# Editing a nanobody against an RloB domain-containing protein

The target is an RloB domain-containing protein from Negativicutes: MVSWVKHLSLMGKTRIVQVVDYEGNQPNDRQTFLNMLDDMHQASRIKQVDCQLGYSNLTFELWILLHKIDYRTPLTTKAQYLEQLNRAFHKNFETLKKYKQEKNFQNILQNITLDDVKKAIARAERIRKYNEENFHKEVYKRKYIYFKDNPDCSLQEAIKDVLTECGLMKKG

The starting nanobody, numbered sequentially along its chain, is: EVQLVESGGGLVQAGGSLGLSCSASGLIGNILAMGWYRQAPGKQREFVARINLTGSTKYADTVKGRFTISRDNAKNTVYLQMNSLKPEDTAVYYCSSLGFILFQYWGQGTLVTVSS

Folding the sequences together gives this model.
């Protein structure tokens, strides 16, 4: 399981975003994910900070791809994600490991515009709406929502909030 | 490796002016916003000003009208012009940049001391 914790301090407000892959049809992976959600819940109660979940099922690369493609066919393996990354960004990485190297990842990010980010948010929201209509929603502590049975991501919620705070999106 | 380097801090008398700058270097993706924060001894770090990629600015109420943030679009450099300085402006001033995928970077800080 890949996990990043982003501590953001914007205009006097601290935001903690847990960026994590949901890889989990295995019991160990599922329990690790649930333990992380519990840690976030306990932290939000104690420190009065805004804790947000930024998960992706199957992998964070779903969020990256949504910047360039409209999601139409579920991608369920890491090899499928690599193929689509290479196509969308005009690359020929042999492995996801090579793509994730800092220089290569930063090169990918340089090809993303603010308009791309706004489109990615809309595409992710459309996927979430589809999942809510067609798949069983998992809810942890009445707060953290995820879908185990179809691709989904939630990082767009934190990014939308940040863009709004920075004056790059309208409220609402 | 991304680095933010502040410069321009120092000692200034109350009522005076001081200009700060911050240069970003290294492998940086597109930047959503750059800004300034400050921390006085024993206090929480507080927001001062930010400028986003469209040039729109925002200021803390405590500095509005006295401080001006600006950006050199070509050089990933942000400036803070501080006028009518007061002793309560004494703090370590930190530059920050925010990227598209929630990468937030911080400088080491530069000390500004305003004497009465």
């Amino acid at each position: 399981m890949v996990s990043w914790v982003k501590h953001l301090s914007l205009m006097g407000k601290t935001r903690i975003v847990q960026v994590v892959d949901y890889e989990g049809n295995q019991p160990n992976d599922r329990q690790t994910f649930l333990n992380m959600l519990d840690d976030m819940h306990q932290a939000s109660r104690i420190k009065q900070v805004d804790c947000q979940l930024g998960y992706s099922n199957l992998t964070f690369e779903l969020w990256i791809l949504l910047h360039k493609i409209d999601y139409r066919t579920p991608l369920t393996t890491k090899a499928q994600y690599l193929e689509q990354l290479n196509r969308a960004f005009h690359k020929n990485f042999e492995t996801l490991k090579k793509y994730k190297q800092e220089k290569n990842f930063q090169n990918i990010l340089q090809n993303i515009t603010l308009d791309d980010v706004k489109k990615a948010i809309a595409r992710a929201e459309r996927i979430r709406k589809y999942n809510e209509e067609n798949f069983h929603k998992e809810v942890y502590k009445r707060k953290y929502i995820y879908f185990k049975d179809n691709p989904d991501c939630s990082l767009q919620e934190a990014i939308k909030d940040v863009l709004t705070e920075c004056g790059l999106m309208k409220k609402g | 490796e991304v680095q933010l380097v502040e410069s321009g801090g120092g000692l200034v008398q109350a009522g005076g002016s001081l200009g700060l700058s911050c240069s970003a270097s290294g492998l940086i993706g597109n930047i959503l916003a750059m800004g300034w924060y400050r921390q006085a001894p024993g206090k929480q770090r507080e927001f001062v000003a930010r400028i986003n990629l469209t040039g729109s600015t925002k200021y803390a109420d405590t500095v509005k009208g006295r401080f001006t943030i600006s950006r050199d679009n070509a050089k990933n450099t942000v400036y803070l012009q501080m006028n009518s300085l007061k002793p309560e402006d004494t703090a370590v001033y930190y530059c920050s940049s925010l990227g598209f995928i929630l990468f937030q970077y911080w400088g080491q800080g530069t000390l500004v001391t305003v004497s009465s």

All structures and outcomes here are computed predictions, untested by experiment.

## 1. N52F/F103E

N52F/F103E probably impairs binding severely, and the variant cannot be placed reliably on the target. In the starting binder, N52 in CDR2 hydrogen-bonds to the backbone of target C166, while F103 in CDR3 rests against the target's helical F105 and L109. Phenylalanine cannot make that side-chain bond, and glutamate brings charge to a greasy surface, so either could be responsible.

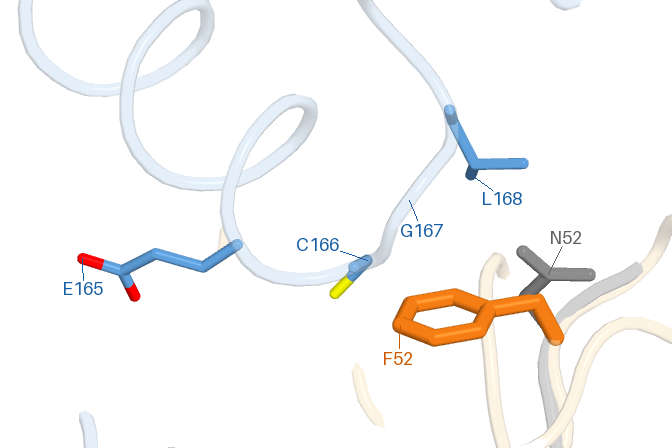
N52F laid onto the earlier design's pose near target C166 and L168, with the old side chain gray, the new one orange and target residues blue. Only one of the repeated predictions is pictured each time, with dashes for its possible hydrogen bonds; only those that persist from model to model count as bonds in the text.

## 2. K58F/F100Y/Q104K

K58F/F100Y/Q104K is predicted to yield a far looser binder, with no dependable binding geometry. Before the edits, binder K58 touches target M11, F100 lies against target I112, T113, L114 and V117, and Q104 hydrogen-bonds to the backbone of target S9. Tyrosine's hydroxyl may sit poorly in that mostly hydrophobic patch, though the three effects cannot be separated.

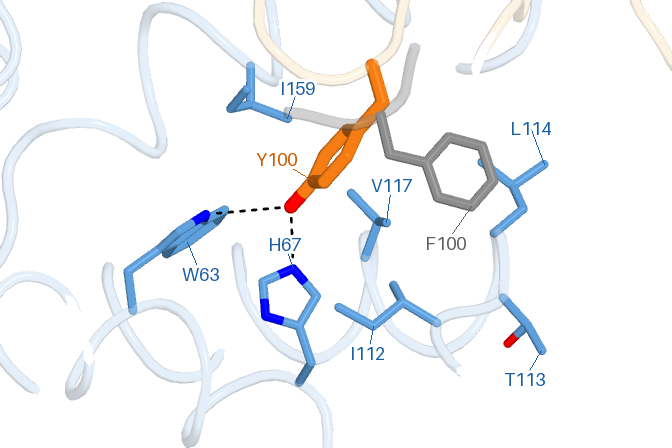
F100Y beside target I112, T113, L114 and V117.

## 3. L98N/Y105K

L98N/Y105K sharply weakens predicted affinity, leaving the complex uncertain. Both positions are in CDR3, where L98 meets L10 on a target strand and Y105 only grazes target Q106. Replacing a hydrophobic contact with a polar amide seems the likelier cost.

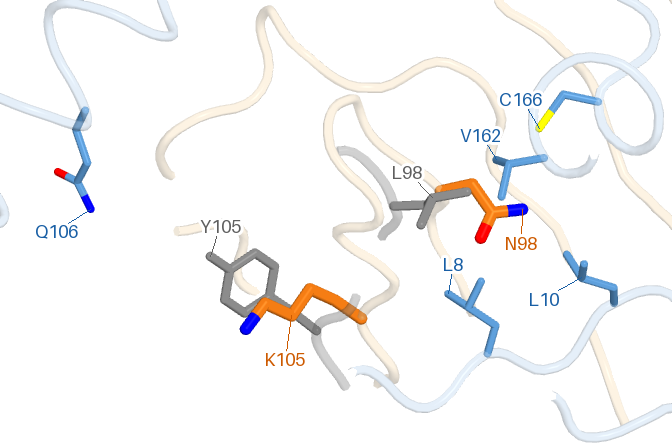
L98N and Y105K with target L8, L10 and Q106.

## 4. N52G/L102F

Of the running best and the N52G/L102F variant, the better predicted binder is the running best, by a wide margin. No convincing complex emerges. Glycine removes the side chain that reaches target C166 and L168. Binder L102 nestles between the target's strand residues L8 and V17 and helix residues I159 and V162, where an aromatic ring may be too bulky.

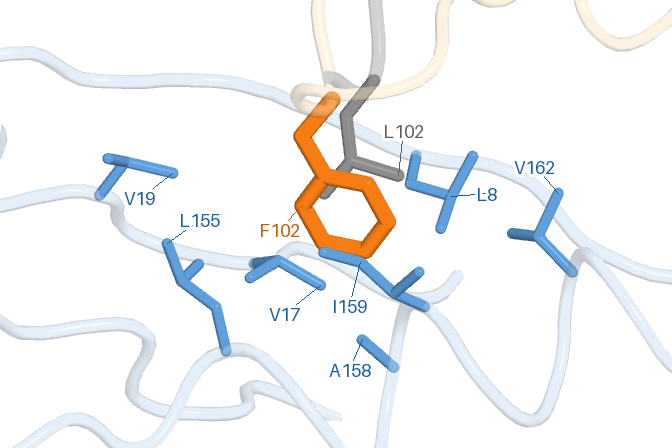
L102F among target L8, V17, I159 and V162.

## 5. L32M/L102I/Q104Y

The computed outcome of L32M/L102I/Q104Y is a large loss of binding, with no trustworthy placement. In CDR1, L32 had touched target L163 and L168. Methionine and isoleucine keep their positions hydrophobic but change the shape, while tyrosine replaces the amide beside target L8 and S9. Hydrophobicity alone may not be enough for a fit.

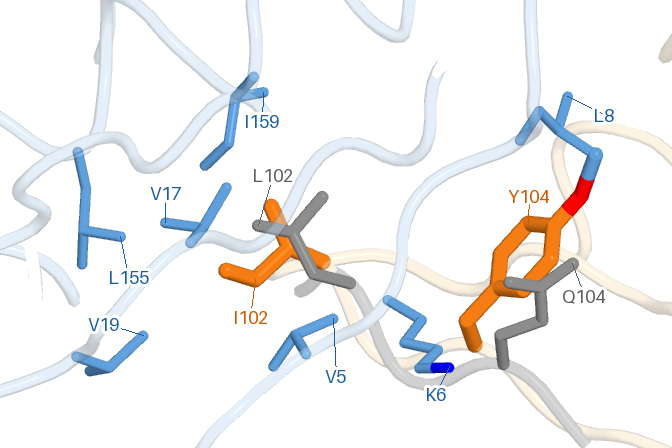
L102I and Q104Y near target K6, L8, V17 and I159.

## 6. Q104L/Y105L

Carrying Q104L/Y105L, the binder is expected to fall far short of the running best, and its position becomes unclear. Since binder Y105 hardly engages the target, suspicion falls on Q104. Leucine could still lie against target L8, but lacks a polar group for the strand backbone nearby.

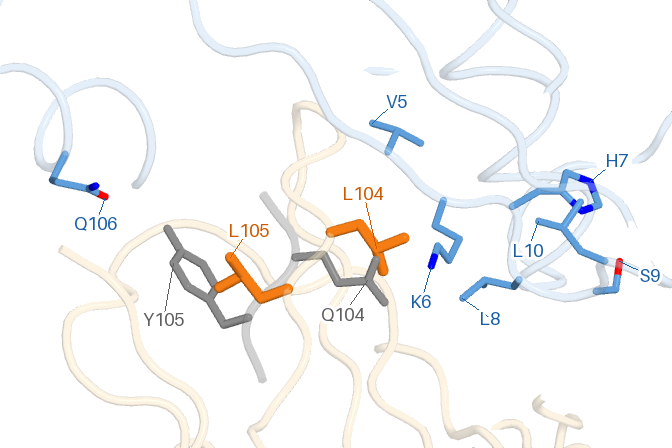
Q104L and Y105L near target L8, S9 and Q106.

## 7. L32F/L53F/F103Y

L32F/L53F/F103Y probably damages binding badly, and the modelled complex is unreliable. Binder L32 and L53 both lean on L168 in a target loop, so two larger rings might crowd each other. The third edit adds a hydroxyl beside target F105 and L109.

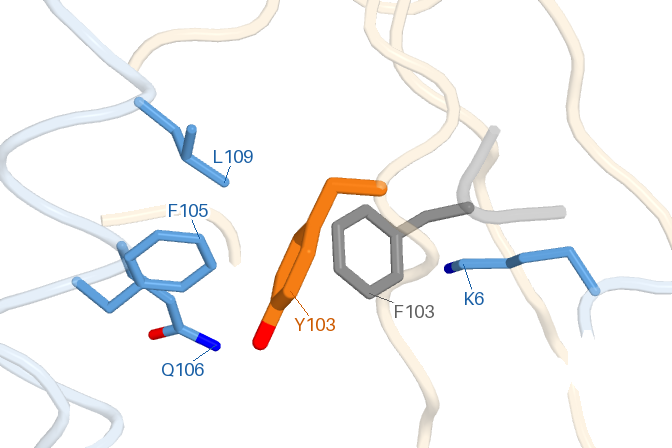
F103Y beside target K6, F105 and L109.

## 8. L27F/F100P/I101V

L27F/F100P/I101V yields a looser binder in the prediction. Binder residue 27 trades target K103 and Q106 for Q110. In CDR3, proline keeps only I112 of the target patch that F100 covered, and valine holds target L109 but loses F60.

Elsewhere, binder L32 and L98 lose target L163 and L10, and framework Y37 gives up its hydrogen bond to target M11 while gaining contact with S9. The smaller CDR3 side chains plausibly leave the hydrophobic surface underfilled.

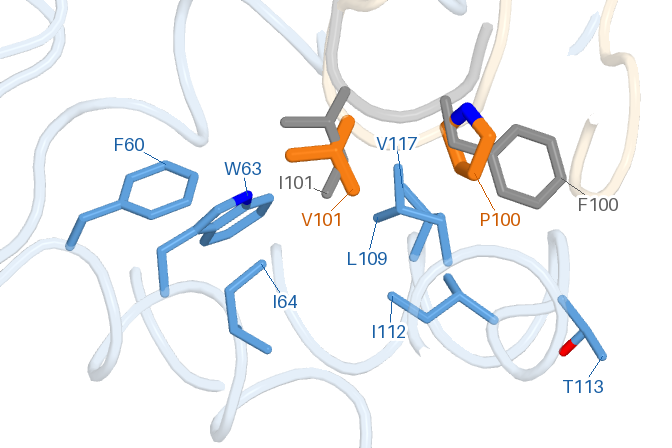
I101V and F100P against target F60, L109, I112 and V117.

## 9. L32I/A33V

L32I/A33V improves predicted affinity and becomes the running best. In CDR1, isoleucine preserves the contacts with target L163 and L168, while valine settles against target C166, which alanine scarcely reached. Binder R50 loses its hydrogen bond to the C166 backbone. Fuller hydrophobic packing may outweigh that loss, although neither edit is tested alone.

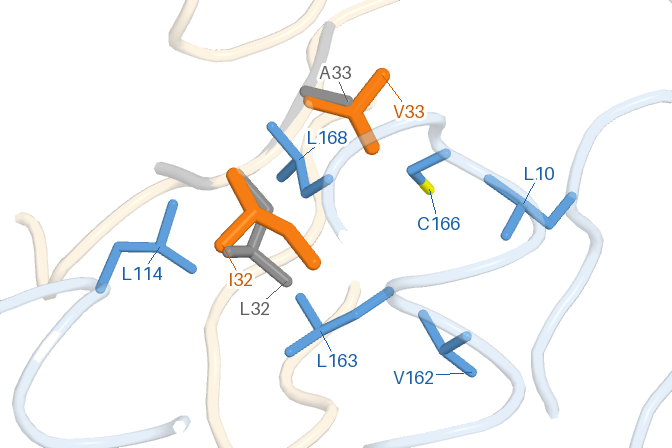
L32I and A33V beside target L163, C166 and L168.

## 10. F100L/Y105H

Between the running best and the F100L/Y105H variant, neither is clearly the better predicted binder, so the edits are not kept. Leucine reaches the same target residues as phenylalanine, I112, T113, L114 and V117, suggesting that aromaticity is optional here. Histidine loses the faint contact with target Q106, and binder N52 gains a hydrogen bond to the target G167 backbone.

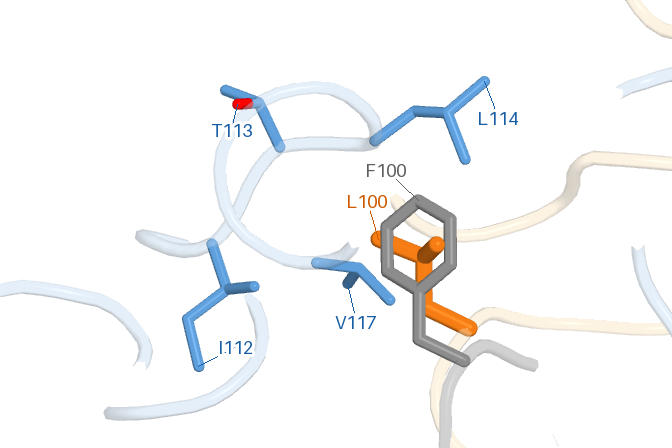
F100L against target I112, T113, L114 and V117.

## 11. R50K/L102V

The expected outcome of R50K/L102V is a steep loss of binding, with no well-defined complex. Both edits look conservative. However, lysine lacks the broad guanidinium of binder R50, which lies against target M11, and valine may be too short to span the pocket between target L8, V17, I159 and V162.

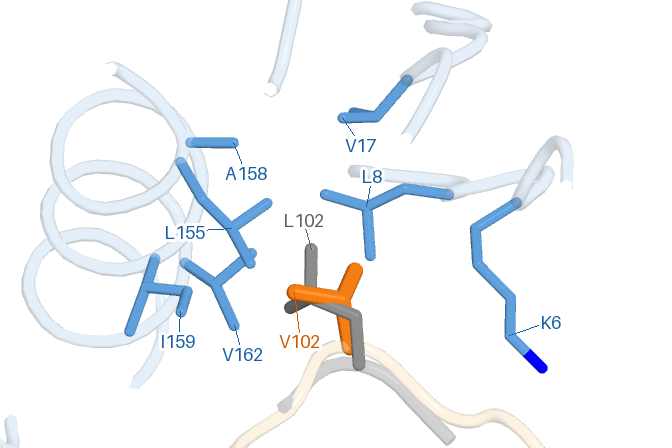
L102V among target L8, V17, I159 and V162.

## 12. L53V/I101L/Q104R

With L53V/I101L/Q104R, the binder is predicted to underperform the running best badly and cannot be positioned with confidence. Valine shortens the side chain touching target L168, and leucine reshapes the one against target F105 and L109. Arginine replaces the glutamine at target S9 with something longer and charged. The earlier losses involving binder Q104 make that edit a suspect.

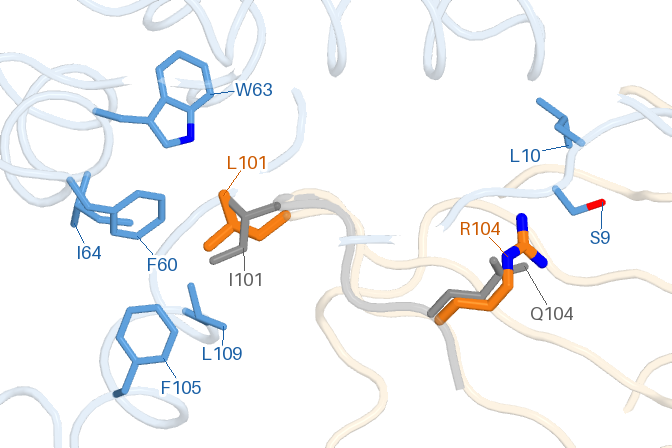
I101L and Q104R near target S9, F60, F105 and L109.

## 13. L27T/L102S

L27T/L102S probably cripples binding, again leaving the placement uncertain. Threonine shortens the CDR1 side chain that meets target K103 and Q106. Serine puts a small polar group in the hydrophobic pocket around target V17 and I159, which seems the more disruptive change.

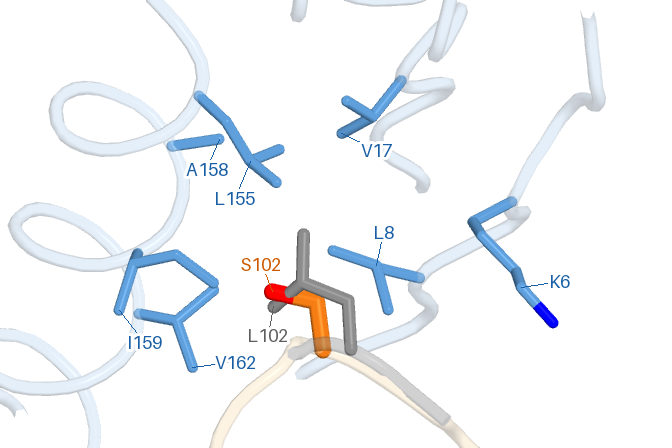
L102S among target L8, V17, I159 and V162.

## 14. G29N/I101L/F103S

G29N/I101L/F103S yields a tighter predicted binder and is carried forward. Binder residue 29 stays marginal, now brushing target Q110. Leucine at 101 adds target F60 to the F105 and L109 that isoleucine touched. Serine at 103 gives up phenylalanine's packing against target K6, F105 and L109 and hydrogen-bonds to K6 instead. Binder L102 also reaches K6, and N52 bonds to the target G167 backbone.

Leucine may cover the hydrophobic surface well enough to free position 103 for a polar role. I101L also appeared in design 12, so its companion edits evidently matter.

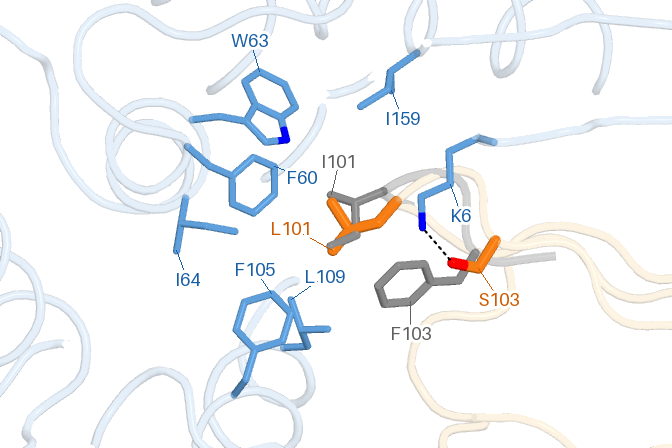
I101L and F103S with target K6, F60, F105 and L109.

## 15. R50T/F100Y/Q104Y

R50T/F100Y/Q104Y greatly weakens computed affinity. Threonine loses target C166 and only skims M11, both of which arginine contacted. The tyrosines preserve their predecessors' contacts, including the hydrogen bond to the target S9 backbone.

The binder's N52 and S103 lose their bonds to target G167 and K6, while I32 gains target L163, and K58 gains M11 and a bond to the E165 backbone. This mixed picture does not fully explain so large a drop.

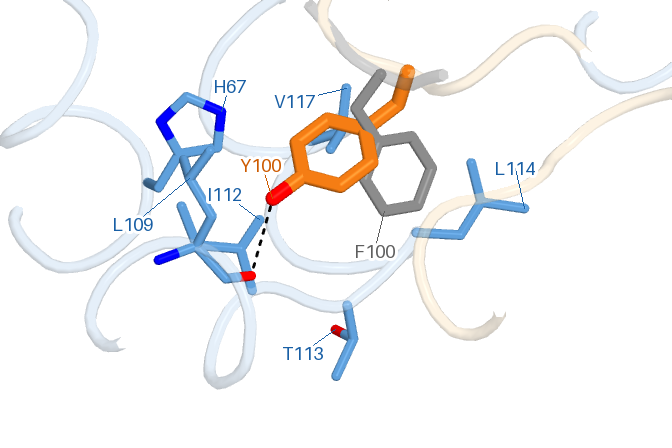
F100Y beside target I112, L114 and V117.

## 16. N30F/Q104L

Of the running best and the N30F/Q104L variant, the prediction strongly favors the running best. Phenylalanine touches target L109 and Q110 but forfeits asparagine's hydrogen bond to the L109 backbone. Leucine keeps target L8 but loses S9 and its backbone bond. Binder L102 and S103 also let go of target K6. The greasier side chains apparently cannot repay the lost hydrogen bonds.

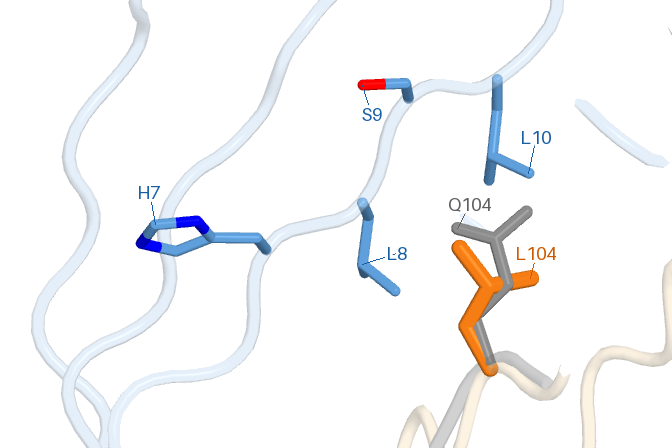
Q104L beside target H7, L8, S9 and L10.

## 17. I32L/N52Y/S103D

The modelled outcome of I32L/N52Y/S103D is a major loss of binding, with no credible complex. Leucine restores a residue the starting binder tolerated beside target L168. Tyrosine displaces the asparagine bonded to the backbones of target C166 and G167, a plausible cause. Aspartate could in principle pair with target K6, but any such benefit fails to rescue this combination.

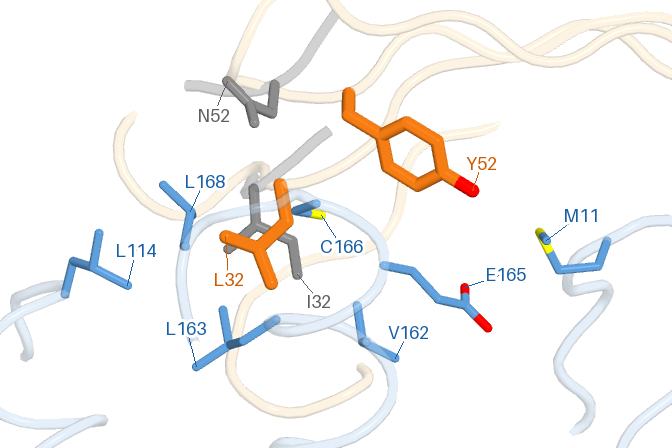
N52Y and I32L near target L163, C166 and L168.

## What this target wants

The best design overall is design 14, which carries G29N/L32I/A33V/I101L/F103S. It is predicted to bind far better than the start, with a confidently modelled interface.

Its sequence is: EVQLVESGGGLVQAGGSLGLSCSASGLINNIIVMGWYRQAPGKQREFVARINLTGSTKYADTVKGRFTISRDNAKNTVYLQMNSLKPEDTAVYYCSSLGFLLSQYWGQGTLVTVSS

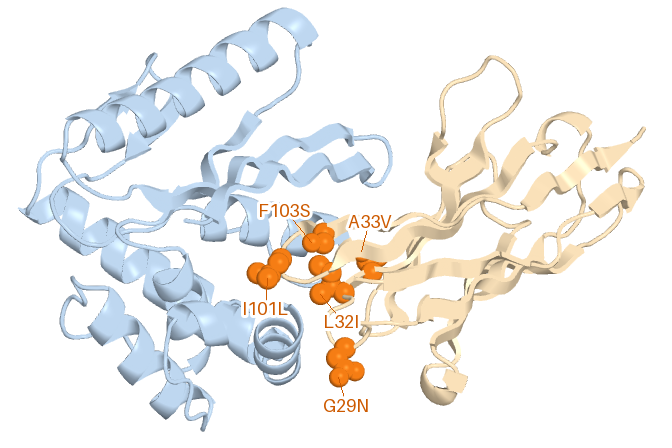
The whole final complex, with the target pale blue, the binder pale orange and side chains that differ from the start as orange spheres.

The predictions favor a hydrophobic core in the binder's CDR3: leucine at 98 against target L10, phenylalanine or leucine at 100 against I112 and V117, and leucine at 101 against F60, F105 and L109. Binder L102, between target L8, V17, I159 and V162, looks especially particular, since every design that replaces it fares far worse.

Around that core, they favor neutral polar side chains on the binder: N30 at the target L109 backbone, N52 at C166 and G167, S103 at K6, and Q104 at S9. The binder's branched I32 and V33 cover target L168 and C166, its long R50 spans M11 and C166, and framework Y37 and F47 hold the stretch from S9 to M11.

The changes to avoid, on these predictions, are replacing binder N30, R50, N52, L102 or Q104, putting tyrosine or proline at 100, and placing an acid at 103. Every design changes several residues at once, so these preferences are inferences from combinations.